# Minibinder variants against a Dyadobacter DUF7674 protein

The target was a DUF7674 domain-containing protein from Dyadobacter.

Target sequence: MRRKVKQGIYKQMQKFADLTRTMITTGKLDRAKKCFSIVESLYITGNAQTKSAISNVYIYSVSGVLEINHLNIEKLFPNTLKKEYIKQINAS

Starting binder: SIRYVFKLIKKGGRKKGISEFNIQFFTQNIMIVVVEEPLIDEVPKLKSSEDIKKLLSKVKSKISHRLKEHGFDDEELRKKLAEAIDEAIEEA

This is the structural model for those sequences.
Amino acid sequence: MRRKVKQGIYKQMQKFADLTRTMITTGKLDRAKKCFSIVESLYITGNAQTKSAISNVYIYSVSGVLEINHLNIEKLFPNTLKKEYIKQINAS
Amino acid sequence: SIRYVFKLIKKGGRKKGISEFNIQFFTQNIMIVVVEEPLIDEVPKLKSSEDIKKLLSKVKSKISHRLKEHGFDDEELRKKLAEAIDEAIEEA
């Protein structure tokens, strides 16, 4: 049970990342920014598994599409997501 | 604020004996309902108790169907989620 829910948490986060990436690639940046705000709230209120899913799935894949499209991640991400993104680029 | 909404749902879930891992799974599904049921434009406008109650009521009406679609077939646990949302509405 715990392993299946862990997969479900990552799977649902990937679904949300896919929705956000579609908003970015279709030019709906105002709506994408609202998604960033919701995910930041989920990060702040979430447990370690939720924080890990946000960092490893959401931030990883969404920042990639923002970079490919030459969008300014540091202006677009709210503070907590921005901090996590900076950690990722510094660790690589 | 959506952060407070997530906090209310977690508190309601604990009161109804929902496990922590199921609470996290539910909050991710609630996040997706908010984005997909075009409730996302209401998120920045969540100021009053009445605003929060309206959002939670709309989420309650949609979440059980979404969980069934994604293979979460435990009717008793879905009923506990509906009760947890009722607790969140009452506390808001």
């Amino acid at each position: 049970m715990r392993r299946k829910v862990k997969q479900g948490i990552y799977k649902q986060m990937q679904k949300f990342a896919d929705l956000t990436r579609t908003m970015i690639t279709t030019g709906k940046l105002d709506r994408a920014k609202k998604c960033f705000s919701i995910v930041e709230s989920l990060y702040i209120t979430g447990n370690a598994q939720t924080k890990s899913a946000i960092s490893n799935v959401y931030i990883y894949s969404v920042s990639g599409v923002l970079e490919i499209n030459h969008l300014n991640i540091e202006k677009l991400f709210p503070n907590t997501l921005k901090k996590e993104y900076i950690k990722q680029i510094n660790a690589s | 604020s959506i952060r407070y909404v997530f906090k209310l749902i977690k508190k309601g879930g604990r009161k109804k004996g929902i496990s922590e891992f199921n609470i996290q799974f539910f909050t991710q599904n609630i996040m997706i309902v908010v984005v997909e049921e075009p409730l996302i434009d209401e998120v920045p406008k969540l100021k009053s108790s009445e605003d929060i109650k309206k959002l939670l009521s709309k989420v309650k009406s949609k979440i059980s169907h979404r969980l069934k679609e994604h293979g979460f077939d435990d009717e008793e646990l879905r009923k506990k989620l509906a009760e947890a949302i009722d607790e969140a509405i009452e506390e808001a």

All structures and outcomes here were predicted by computer, not measured in an assay.

## Trial 1: Val35→Leu, Asp41→Gln

The binder's Val35, in helix 2, rested against target Phe16 and Cys35, while Asp41, in helix 3, formed salt bridges with target Arg31 and Lys34. Predicted affinity fell with the pair of mutations, and the starting design remained the current lead. The variant could not be placed reliably on the target. Crowding by the longer leucine or loss of the negative charge may have contributed.

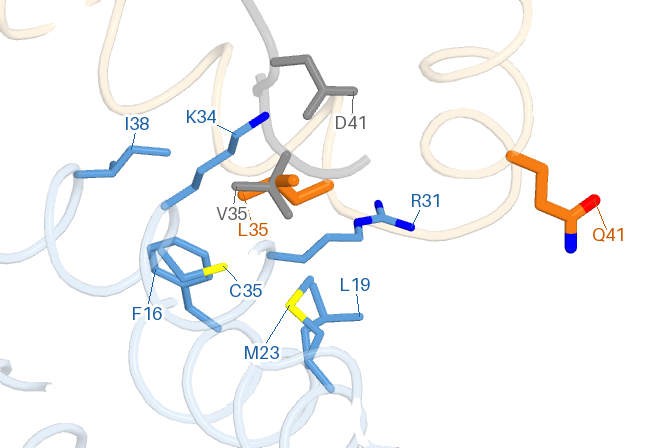
Val35→Leu and Asp41→Gln near target Phe16, Arg31, Lys34 and Cys35, with old side chains gray, new ones orange and target residues blue. These views use one predicted model apiece and draw its polar contacts as dashes; the text counts only contacts that most of the models share.

## Trial 2: Met31→Phe

Binder Met31 reached from helix 2 into a hydrophobic patch of target Met13, Phe16, Ile38, Val39 and Leu42. Phenylalanine underperformed in silico, leaving the binding mode uncertain. A rigid ring probably fitted this patch less well than a flexible chain.

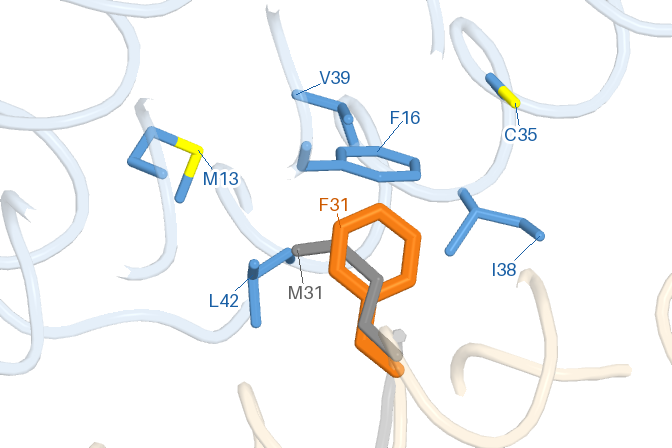
Met31→Phe among target Met13, Phe16, Ile38, Val39 and Leu42.

## Trial 3: Glu36→Ile

Late in helix 2, binder Glu36 paired with target Lys15 and touched Leu19. The mutation was predicted to be damaging, and no dependable complex emerged. Isoleucine lacks both the charge and the reach of glutamate, either of which may have mattered in this design.

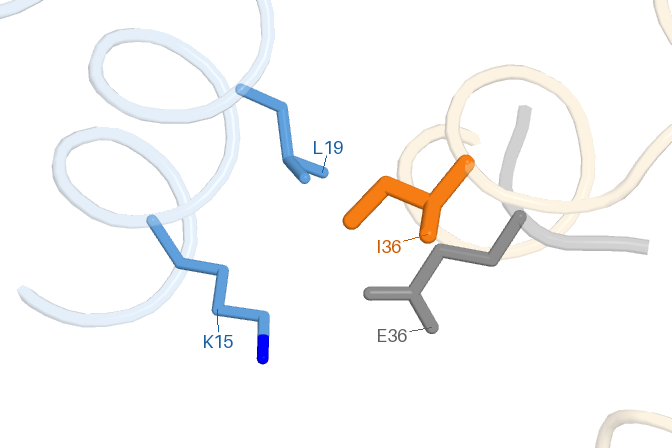
Glu36→Ile, superimposed on the current lead's pose, beside target Lys15 and Leu19.

## Trial 4: Arg3→Pro, Arg66→Ala

Binder Arg3, in helix 1, lay against target Ile44 and Thr45, and Arg66, in helix 4, hydrogen-bonded to target Gln12. Replacing both lowered predicted affinity. The new contacts were uncertain, but proline may have disturbed the first helix, and alanine cannot make a side-chain hydrogen bond.

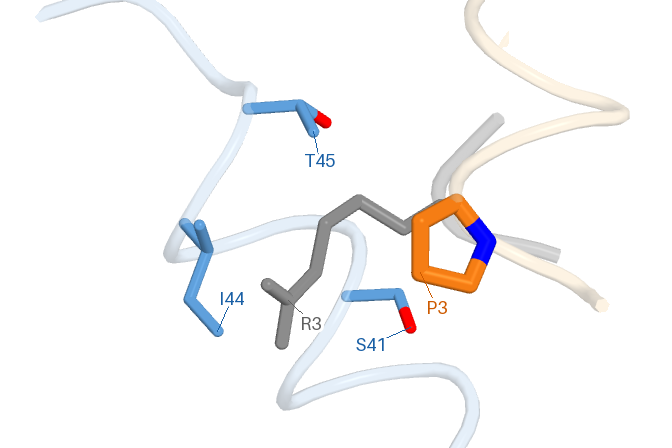
Arg3→Pro beside target Ser41, Ile44 and Thr45.

## Trial 5: Phe25→Ser, Ile40→Glu, Asp41→Met

Binder Phe25 covered target Gly8 and Gln12. In helix 3, Ile40 met target Arg31, Lys34 and Ile38, next to the salt bridges of binder Asp41. The triple mutant underperformed in silico and had no trustworthy placement. Turning two hydrophobic contact residues polar was a plausible cause, although the mutations were not separated.

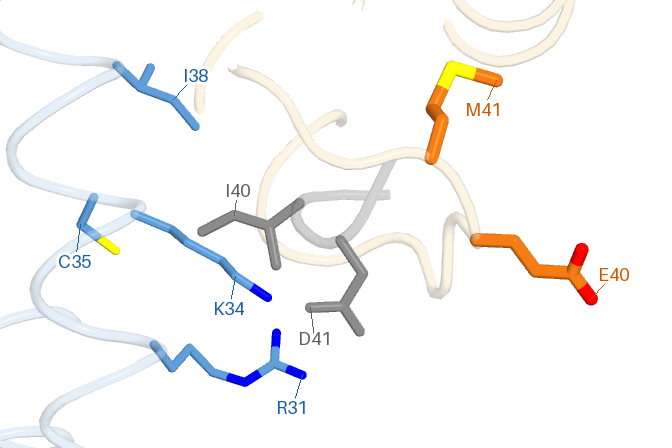
Ile40→Glu and Asp41→Met, superimposed on the current lead's pose, near target Arg31, Lys34 and Ile38.

## Trial 6: Arg3→Asn, Gln28→Lys, Glu36→Ala

Binder Gln28, midway along helix 2, touched target Ile9 and Met13. Arg3 met target Ile44 and Thr45, and Glu36 met target Lys15 and Leu19. Predicted affinity dropped, with no clear bound arrangement. Lysine may have put a charge against nonpolar surface, while the other mutations shortened contacting side chains.

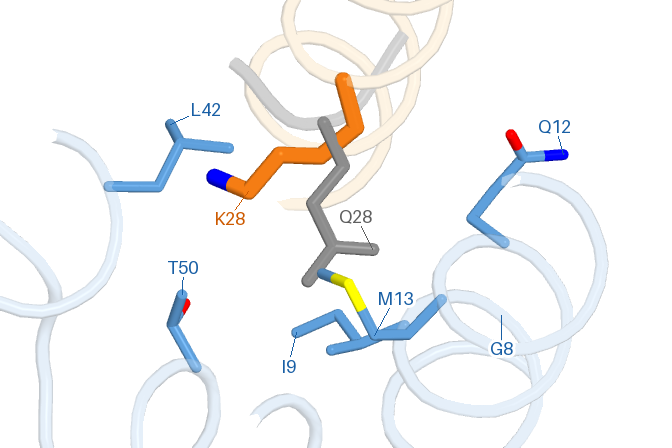
Gln28→Lys facing target Ile9, Gln12 and Met13.

## Trial 7: Phe21→Asp, Gln28→Ile

In helix 2, binder Phe21 only grazed target Val5, and Gln28 held its polar side chain against target Ile9 and Met13. Predicted affinity rose sharply, and this variant became the current lead.

Ile28 nestled against target Ile9, Gln12 and Met13, and Asp21 formed a salt bridge with target Arg2. Binder helix 1 also gained contacts with target Ile38, Ser41 and Thr45. Isoleucine probably suited the nonpolar surface better than glutamine or lysine, and aspartate may have complemented the target's basic N-terminus. Neither mutation was tested alone.

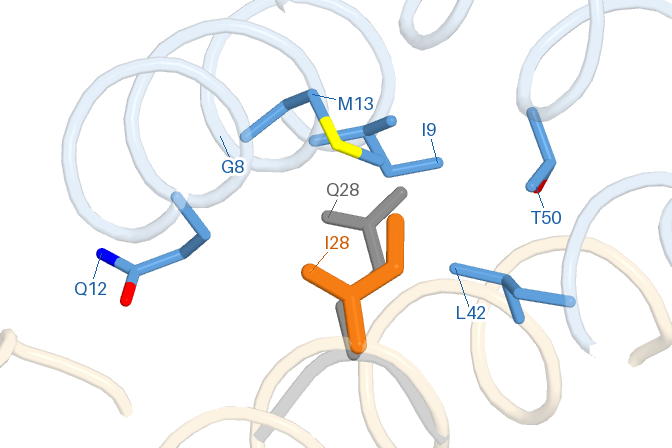
Gln28→Ile facing target Ile9, Gln12 and Met13.

## Trial 8: Val34→Leu

Binder Val34, in helix 2, made only marginal contact with target Ile38. Leucine was predicted to be advantageous and was carried forward.

Leu34 had no consistent target partner. Elsewhere, binder Ile28 reached target Leu42, Val35 reached target Leu19, and Phe6 left target Thr45. Binder Asp21 exchanged its salt bridge for a hydrogen bond to target Asn47. The benefit was presumably indirect, perhaps from leucine's greater preference for helices.

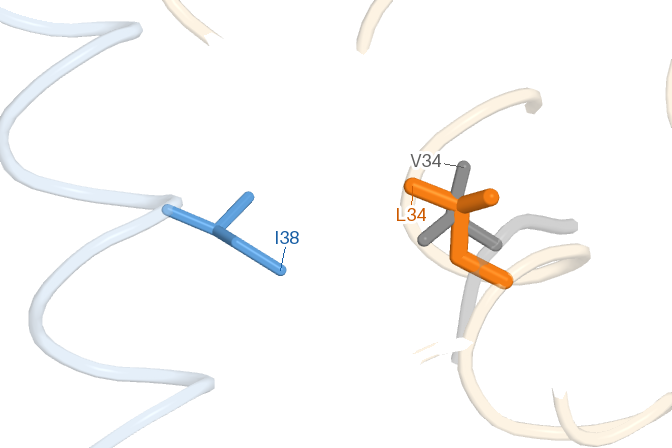
Val34→Leu near target Ile38.

## Trial 9: Phe6→Arg, Glu20→Pro, Ile32→Phe

Binder Phe6, in helix 1, sat on target Ile38, Ser41 and Leu42. In helix 2, Glu20 brushed target Asn47, and Ile32 contacted target Gln12, Lys15 and Phe16. The combination was predicted to be severely damaging and yielded no credible complex. A charge on the hydrophobic patch, a proline in a helix and a bulky ring at position 32 were all possible causes.

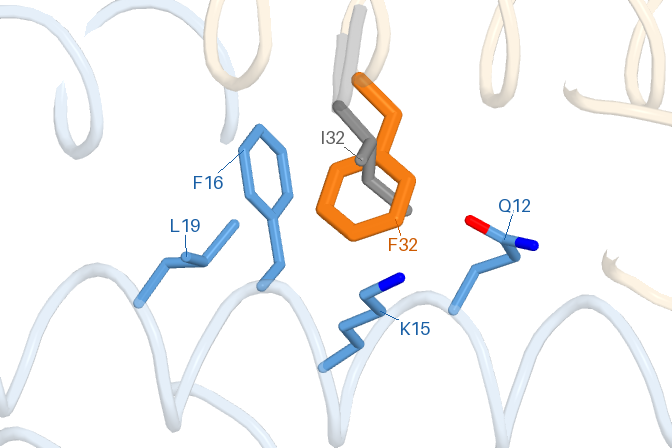
Ile32→Phe beside target Gln12, Lys15, Phe16 and Leu19.

## Trial 10: Glu20→Asp, Phe25→Leu, His70→Gly

Binder Phe25 lay across target Gly8, Ile9 and Gln12. Glu20 scarcely reached target Asn47, and His70, in helix 4, skimmed target Gln12. The variant outperformed the current lead in silico and replaced it.

Asp20 now hydrogen-bonded to target Asn47, Leu25 kept the ring's partners, and Gly70 stayed peripheral. Binder Asp73 gained a salt bridge with target Lys4, while Ile28 and Asn29 lost contact with target Leu42 and Gln12, respectively. The new polar interactions may explain the gain, which could not be assigned to one mutation.

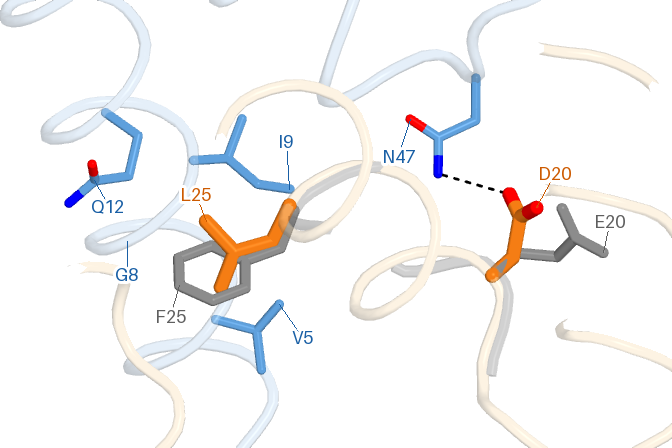
Phe25→Leu and Glu20→Asp with target Gly8, Ile9, Gln12 and Asn47.

## Trial 11: Ile32→Ser, Pro38→Tyr

Binder Ile32 leaned on target Gln12, Lys15 and Phe16, while the loop residue Pro38 lightly touched target Arg31. The pair was predicted to be tolerated but was not kept. Both new residues made only glancing contacts, and binder Arg66 lost its hydrogen bond to target Gln12. Close packing at position 32 seemed dispensable, though new contacts from binder Asp21 and Asn29 may have compensated.

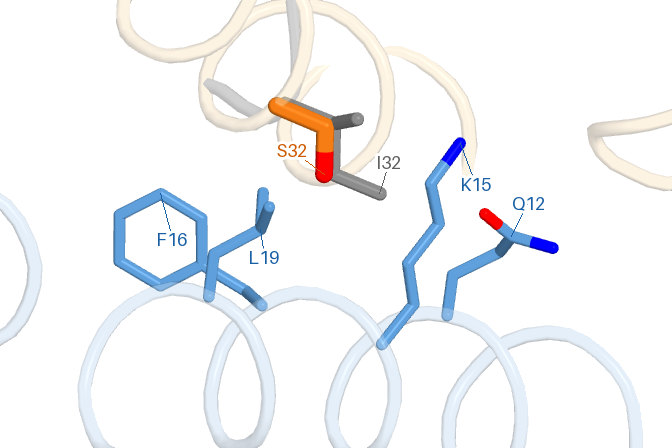
Ile32→Ser beside target Gln12, Lys15, Phe16 and Leu19.

## Trial 12: Asp21→Asn

Binder Asp21 touched target Val5 and hydrogen-bonded to Asn47. Predicted affinity held about level, so the current lead stood. Asn21 preserved both interactions and added target Ile9, suggesting that this design did not need a negative charge there.

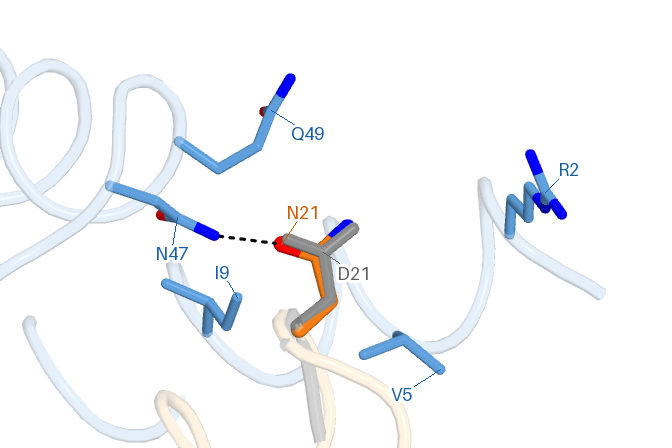
Asp21→Asn near target Arg2, Val5, Ile9 and Asn47.

## Trial 13: Leu25→Trp, Met31→Val, Ile32→Met

Along binder helix 2, Leu25 met target Gly8, Ile9 and Gln12; Met31 met target Phe16, Ile38, Val39 and Leu42; and Ile32 met target Gln12, Lys15 and Phe16. Predicted affinity fell steeply.

Trp25 retained only target Gln12, Val31 no longer reached target Val39 or Leu42, and Met32 shifted from target Gln12 to Leu19. Binder Glu36 also lost its salt bridge. An oversized residue at 25 and an undersized one at 31 may together have spoiled the central packing.

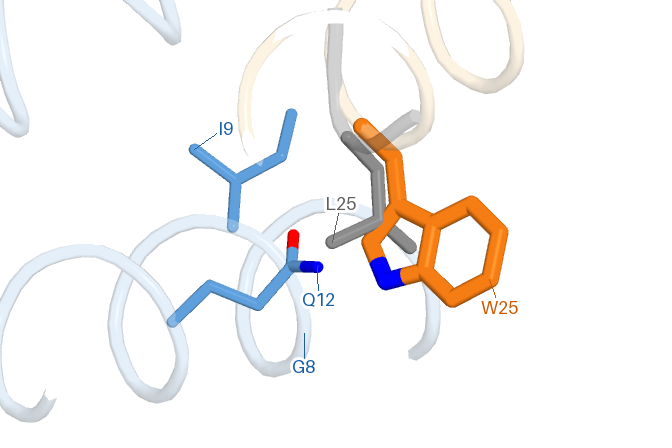
Leu25→Trp beside target Gly8, Ile9 and Gln12.

## Trial 14: Asp41→Tyr

Binder Asp41 paired with the positive charges of target Arg31 and Lys34. Tyrosine performed about equally in silico and was not adopted. It lay against the same two residues, so packing may have substituted for charge pairing. Binder Glu36 lost its salt bridge too, while Asn29 replaced Arg66 in hydrogen-bonding to target Gln12.

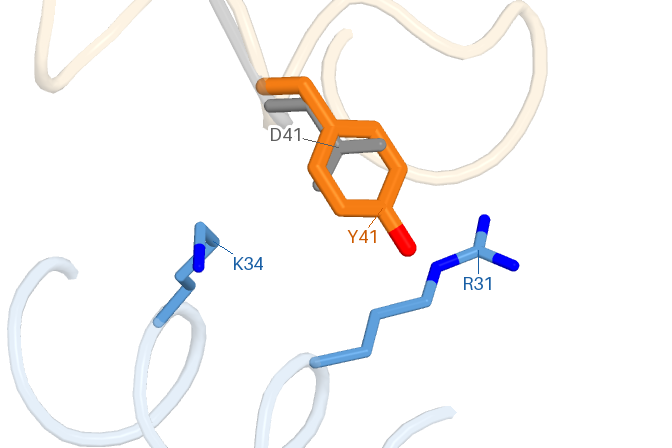
Asp41→Tyr with target Arg31 and Lys34.

## Trial 15: Gln24→Arg

Binder Gln24, in helix 2, lay against target Gly46 and hydrogen-bonded to Thr50 and the Asn47 backbone. Predicted affinity was essentially unchanged, and glutamine was retained. Arg24 merely rested on target Asn47, and binder Lys10 and Asp20 also lost hydrogen bonds. The contacts did not explain why these losses cost so little.

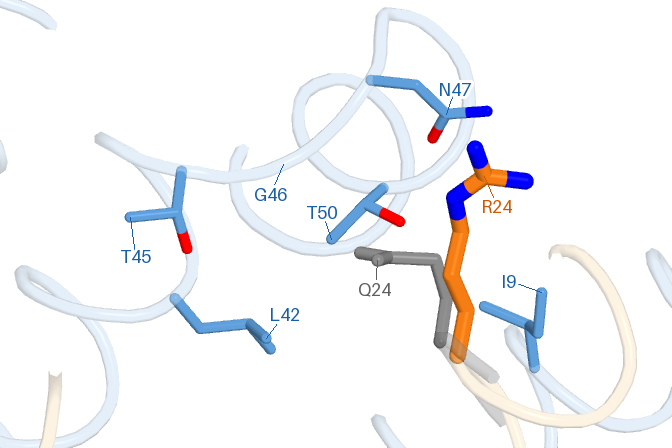
Gln24→Arg near target Gly46, Asn47 and Thr50.

## Trial 16: Thr27→Ile, Ile32→Thr

In helix 2, binder Thr27 touched target Leu42, and Ile32 contacted target Gln12, Lys15 and Phe16. The mutations were predicted to be tolerated, leaving the current lead in place. Ile27 kept the same partner, Thr32 made only faint contacts, and the salt bridge of binder Glu36 disappeared. Position 32 again appeared to accept a small polar residue.

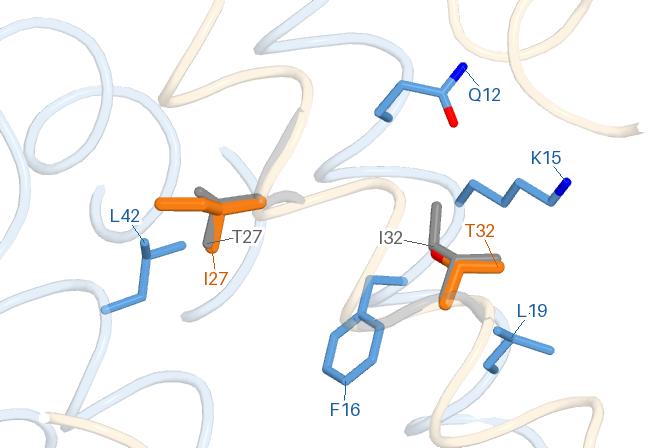
Ile32→Thr and Thr27→Ile with target Gln12, Lys15, Phe16 and Leu42.

## The final design

The best design was that of trial 10, with predicted affinity far above the start. It carried Glu20→Asp, Phe21→Asp, Phe25→Leu, Gln28→Ile, Val34→Leu and His70→Gly.

Final binder: SIRYVFKLIKKGGRKKGISDDNIQLFTINIMIVLVEEPLIDEVPKLKSSEDIKKLLSKVKSKISHRLKEGGFDDEELRKKLAEAIDEAIEEA

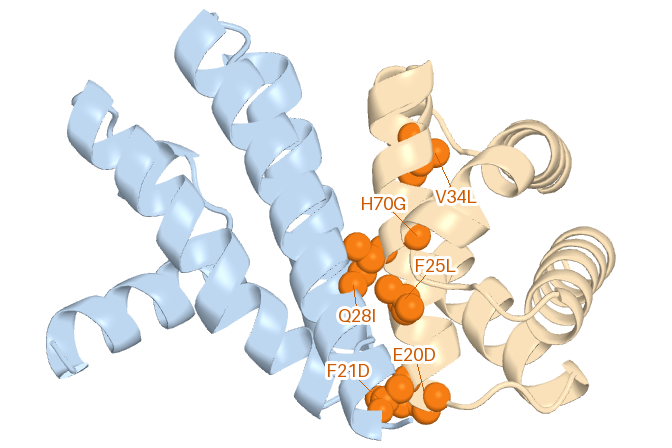
The whole final complex, with the target pale blue, the binder pale orange and side chains that differ from the start as orange spheres.

## What this target wants from a binder

The predictions favored a hydrophobic face on binder helix 2: Leu25 and Ile28 against target Ile9 and Gln12, flexible Met31 among target Phe16, Ile38, Val39 and Leu42, and Val35 beside target Leu19. Binder Phe6 and Ile40 extended this face around target Ile38, and Leu34 helped without steady contact. Of these positions, only 31 and 34 were tested singly.

Around that core, the favored design placed polar residues at binder positions 20, 21 and 24 near target Asn47, and acidic Glu36, Asp41 and Asp73 near the target's basic side chains. Several polar interactions proved expendable in the final background, although replacing Glu36 with isoleucine hurt the starting design.

The predictions argued most directly against that substitution and against phenylalanine at 31. Combined mutations also suggested avoiding a short side chain at 31, very large or small polar ones at 25, bulkier ones at 32, helical prolines, and charges at 6, 28 or 40.